# Tuning a minibinder against a Paenibacillus sigma subunit

The target is an RNA polymerase sigma subunit from Paenibacillus, or possibly one domain of it. Sigma subunits help the polymerase recognize promoters.

Target sequence: MGSVKIDIHEKDRKYTQTYALNTPKGVARLLRDRYRIAERRFKGDTAASDILIDLSSAIESAGLTQRQAEALALVHGKWQLTHQEAAKVMGVGRRSVTQFVNEVYGKLAAIYKRWNYGEIIVEYTETEGERDIER

Our starting point is a 66-residue minibinder: MTEEERLKVLEEILKDDKDFQPAKEFIREILKSGVGMSLATILFHLGFGDLEELKKAYEKYKKENQ

The target's site is mostly helical, with nonpolar residues such as Ile59, Ala73, Leu74 and Val89 among charged ones such as Arg34, Glu70 and Lys88. A loop contributes Lys78 and Trp79. The binder meets this surface with helix 1, the loop after it, and helix 3.

All structures and binding outcomes here are computed, not measured. Each mutant is built from and compared with the incumbent, the best design so far.

## 1. L10V and G47W

The mutant carrying L10V and G47W is predicted to be affinity-reducing. In helix 1, Val10 keeps leucine's contact with target Val89. In helix 3, Trp47 reaches toward target Leu31, Leu55 and Ile59, but loses glycine's backbone hydrogen bond to Lys78. Binder Phe48 also leaves target Leu72 and His76. The bulky ring may crowd its neighbor, though either mutation could be responsible.

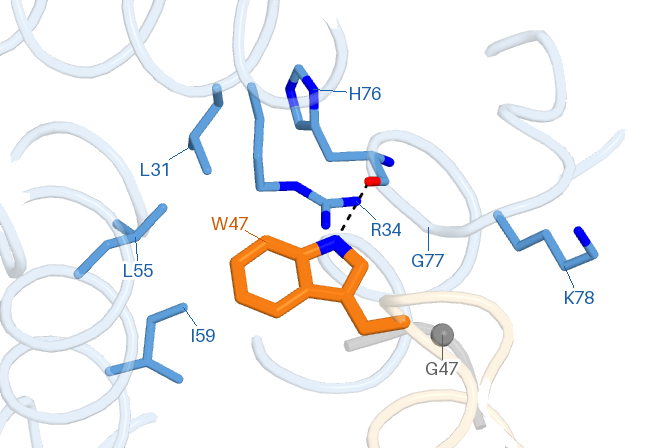
G47W among target Leu31, Arg34, Ile59 and His76, with the old residue gray, the new one orange and the target blue. The close-ups each come from a single predicted structure, whose polar contacts are dashed; the text goes by what most predictions agree on, which may be fewer bonds.

## 2. F44R

F44R leaves predicted affinity roughly level. Phe44, in helix 3, rests against target Ile59 and Ala73, whereas arginine only grazes Glu60 and Ala73. The ring appears dispensable here, and the incumbent stays.

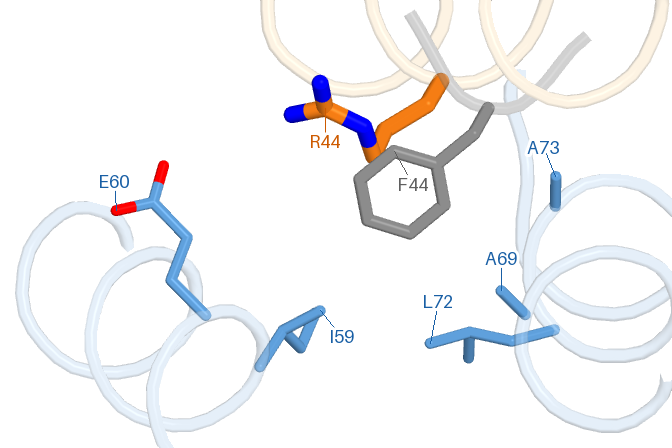
F44R beside target Ile59, Glu60 and Ala73.

## 3. L14F and F44Y

The predicted effect of L14F with F44Y is weaker binding. Leu14, in helix 1, touches target Trp79, and phenylalanine adds Leu81. Tyr44 keeps target Ile59 but loses Ala73. Either enlarged side chain could fit poorly, and this pair cannot tell us which.

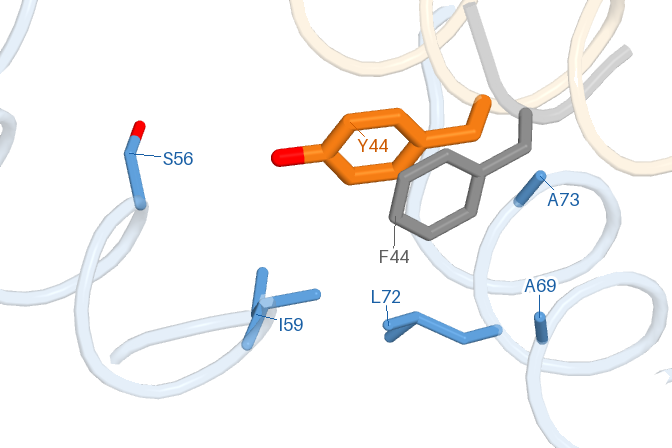
F44Y near target Ile59, Ala69 and Ala73.

## 4. L14W

With L14W, predicted binding suffers badly. Tryptophan reaches target Leu81 as well as Trp79, but binder Phe20 loses Trp79, and Gly47 loses its hydrogen bond to target Arg34. A large ring here probably disturbs the packing around Trp79.

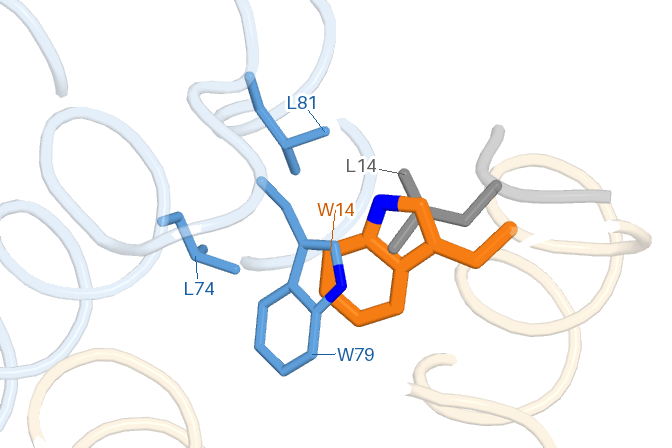
L14W with target Leu74, Trp79 and Leu81.

## 5. L14A

Changing the binder by L14A leaves expected binding about the same. Alanine only brushes target Trp79, while binder Leu43 shifts from Leu74 onto Trp79, perhaps compensating. The Gly47 bond to target Arg34 disappears here too, so its loss alone is unlikely to explain L14W. The incumbent keeps Leu14.

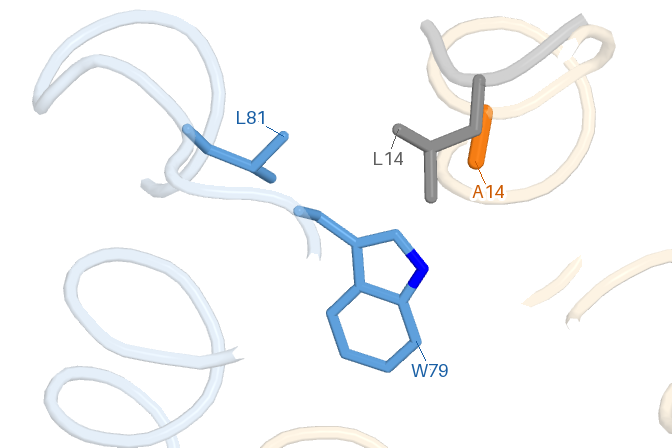
L14A next to target Trp79 and Leu81.

## 6. L14A and F20I

The L14A and F20I mutant is predicted to be about affinity-neutral. Both helix position 14 and loop position 20 go from packing against target Trp79 to skimming it. Binder Leu10 and Leu43 pick up that ring, and Asp19 forms a salt bridge with target Lys78. Neighbors seem able to share the work, but neither mutation is kept.

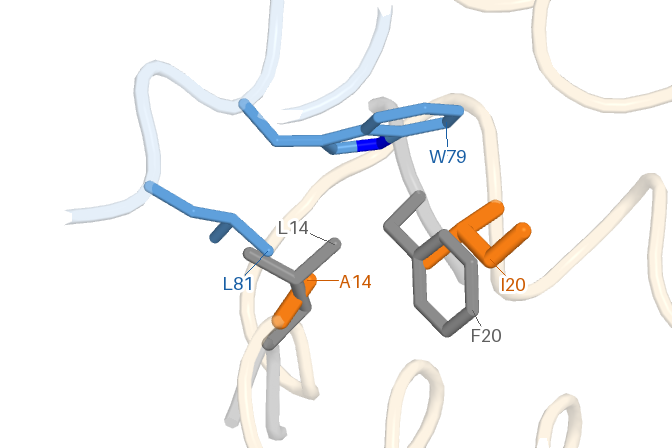
L14A and F20I around target Trp79 and Leu81.

## 7. L14N and F20A

L14N plus F20A brings a predicted affinity loss. Asn14 hardly reaches target Trp79, Ala20 has no lasting target contact, and binder Asp17 loses its hydrogen bond to Trp79. Leu10 and Leu43 move in again, but a polar residue paired with a tiny one may leave too little nonpolar cover.

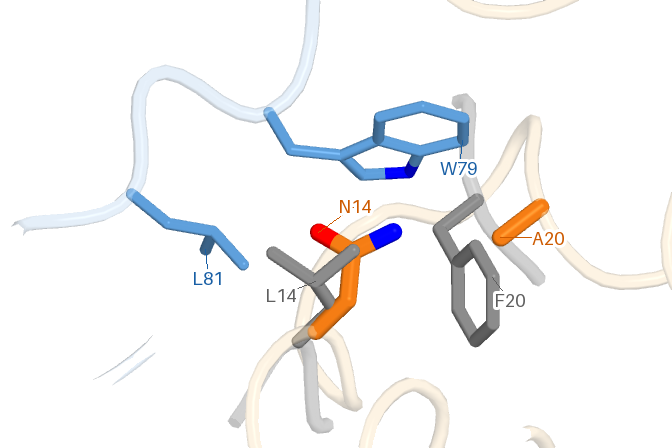
L14N and F20A near target Trp79 and Leu81.

## 8. F20I and G47A

F20I together with G47A is predicted to strengthen binding. Ile20 maintains phenylalanine's contact with target Trp79. Ala47 gives up glycine's bond to Arg34, keeps the backbone bond to Lys78, and nestles against Ala73 and Trp79. The backbones of binder Leu46 and Gly49 now also bond to Lys78.

Alanine suits a helix better than glycine, and its methyl may fill a small gap, although neither mutation is tested alone. This mutant becomes the incumbent.

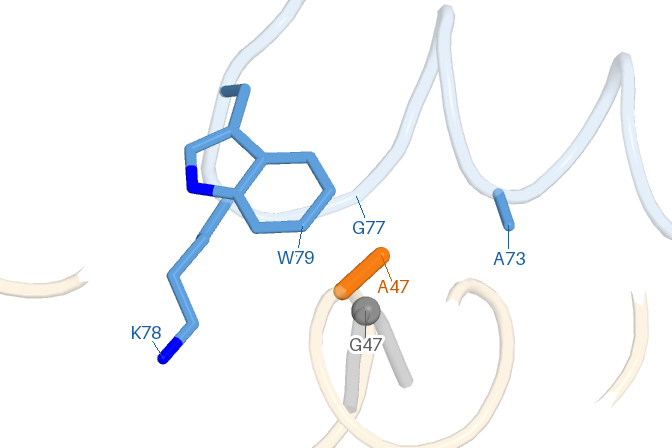
G47A beside target Ala73, Gly77, Lys78 and Trp79.

## 9. R6V

For R6V, modeled binding suffers heavily. In the incumbent, Arg6 of helix 1 forms a salt bridge with target Glu70, packs against Val89 and hydrogen-bonds to its backbone. Valine merely touches Glu70, and contacts elsewhere fall away, including binder Ile20 against target Trp79. Arginine's reach and polar tip plausibly anchor this helix.

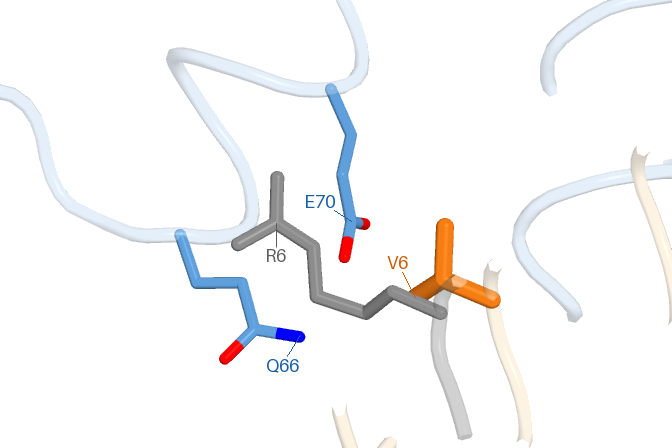
R6V near target Gln66 and Glu70, with the old binder laid onto the new pose.

## 10. V9F

The binder receives V9F, and the expected result is little change. Val9, in helix 1, lies against target Lys88 and Val89, and phenylalanine adds Glu85. Binder Arg6 loses its Glu70 salt bridge but bonds to the backbone of target Met90, suggesting that its value goes beyond charge pairing. Val9 stays.

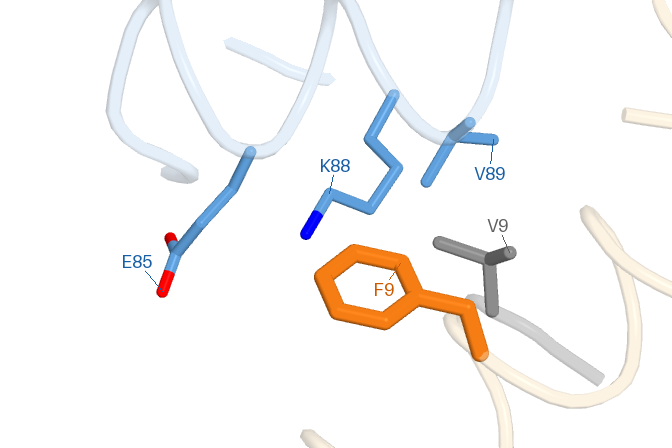
V9F against target Glu85, Lys88 and Val89.

## 11. I13V

The I13V mutant is classed as affinity-reducing in the prediction. Valine retains this helix 1 position's contact with target Glu85 and adds Leu81, while binder Gly49 loses its bond to Lys78. These contacts offer no clear explanation.

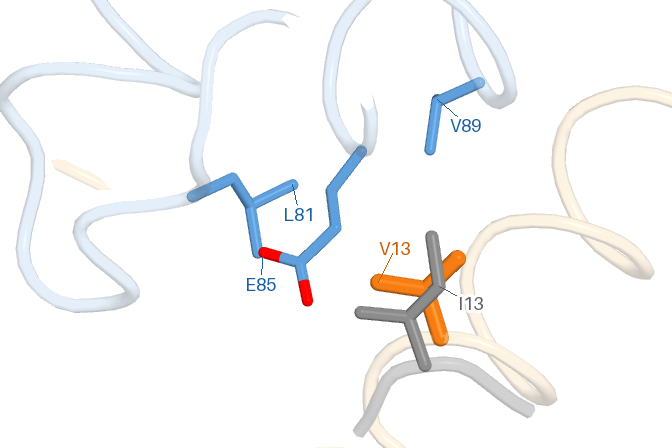
I13V with target Leu81, Glu85 and Val89.

## 12. L46N and F48D

L46N with F48D leads to a predicted drop in affinity. Leu46 had packed against target Trp79, and Phe48 against Arg34, Leu72, Ala73, His76 and Gly77. Now Asn46 makes no stable contact, Asp48 manages only a backbone bond to Lys78, and the binder shifts. Polar side chains probably cannot replace this packing at the end of helix 3.

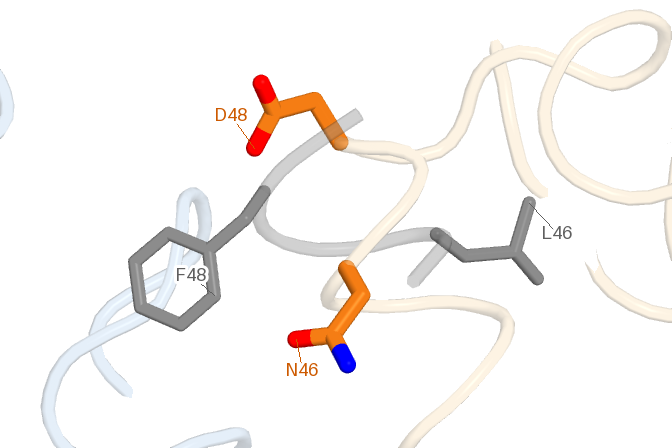
L46N and F48D, with the old binder laid onto the new pose and no target residue close enough to draw.

## 13. V9P and L10E

The predicted result of V9P and L10E is far weaker binding. Val9 had touched target Lys88 and Val89, and Leu10 had touched Trp79 and Val89. The mutant cannot be placed reliably, so its contacts are unknown. Proline may disrupt helix 1, and glutamate would put charge against a nonpolar patch.

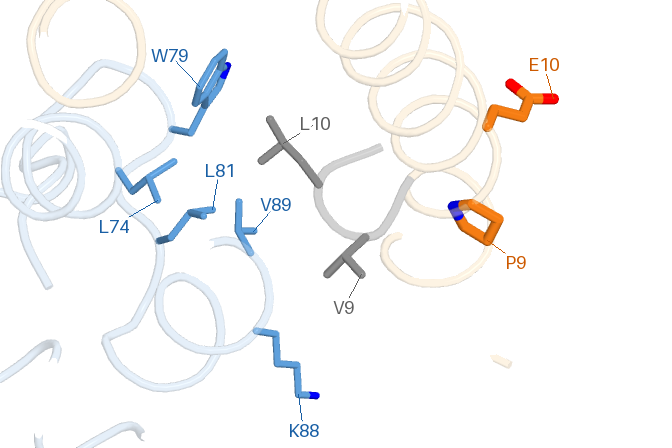
V9P and L10E near target Trp79, Lys88 and Val89, with the mutant laid onto the earlier design's pose.

## 14. L43I

With L43I, predicted binding improves. This helix 3 position trades contact with target Trp79 for Glu70 and Leu74, and binder Asp17 regains a hydrogen bond to Trp79. Isoleucine branches closer to the backbone, which may suit the facing target helix better. L43I joins F20I and G47A in the incumbent.

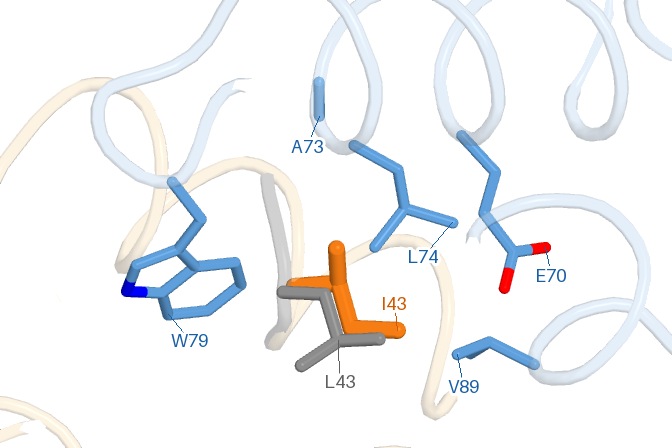
L43I among target Glu70, Leu74 and Trp79.

## 15. V9D and A47N

Introducing V9D and A47N produces a steep decline in expected binding. Asp9 largely loses valine's packing against target Lys88 and Val89. Asn47 keeps alanine's contacts and adds hydrogen bonds to the backbones of target Ala73, Lys78 and Trp79. Those bonds may not repay the cost of burying an amide, or the damage may come from Asp9.

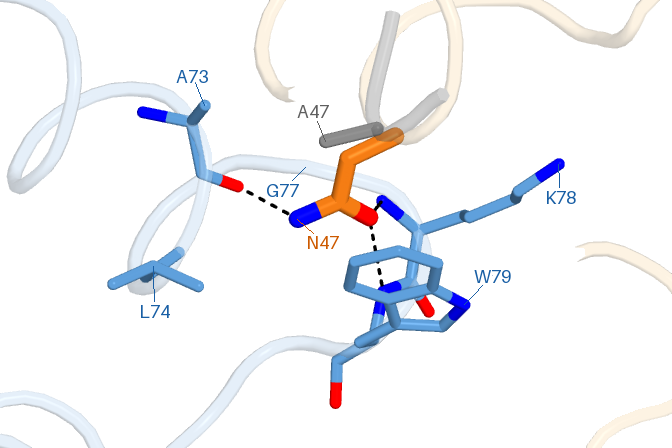
A47N beside target Ala73, Lys78 and Trp79.

## 16. D19E and A47I

The D19E and A47I mutant is predicted to be strongly affinity-reducing. In the loop, Glu19 preserves aspartate's salt bridge with target Lys78. Ile47 loses alanine's Trp79 contact and backbone bond to Lys78, bonding to Arg34 instead, and binder Leu46 also lets go of Lys78. Crowding at position 47 is the likelier cause, though it is not isolated.

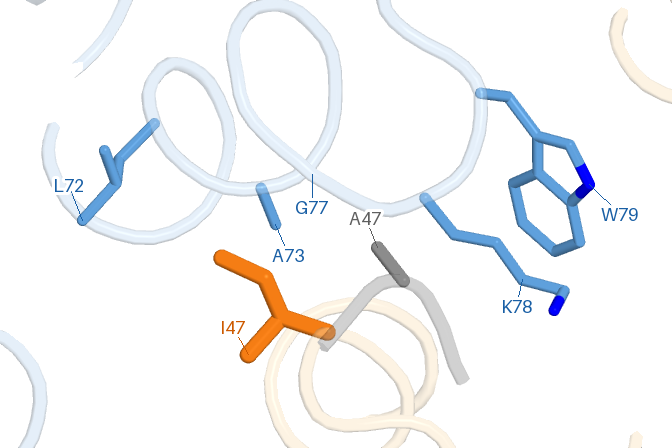
A47I near target Ala73, Gly77, Lys78 and Trp79.

## The best design

The overall best carries F20I, L43I and G47A. It has a confidently modeled interface and is predicted to bind far better than the starting design.

Final sequence: MTEEERLKVLEEILKDDKDIQPAKEFIREILKSGVGMSLATIIFHLAFGDLEELKKAYEKYKKENQ

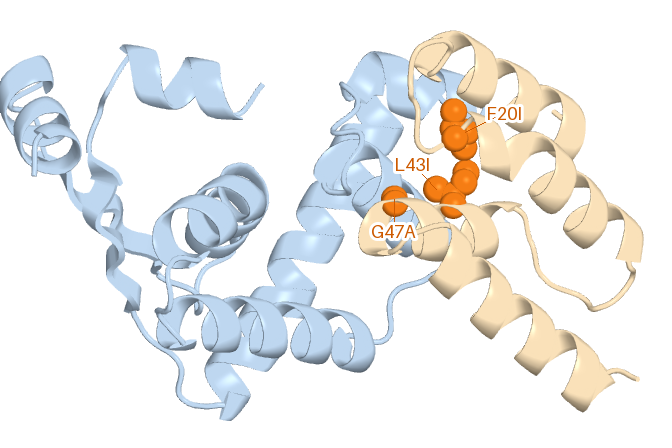
The final complex, with the target pale blue, the binder pale orange and the changed side chains as orange spheres.

## What this target wants

The predictions favor nonpolar cover around target Trp79, supplied by binder Leu10, Leu14, Ile20 and Leu46. Position 14 tolerates alanine, but tryptophan is best avoided.

In helix 1, they favor arginine at 6, reaching target Glu70 and Val89, and isoleucine over valine at 13. Position 9 accepts valine or phenylalanine, while mutants with proline or acidic residues at 9 or 10 fare badly.

In helix 3, they favor isoleucine at 43 against target Glu70 and Leu74, and alanine at 47, where the binder's backbone meets Lys78. Position 44 accepts arginine, but making both Leu46 and Phe48 polar is disfavored. Every mutant with something larger than alanine at 47 loses predicted affinity, though always alongside another mutation, so keeping that position small is the safer choice.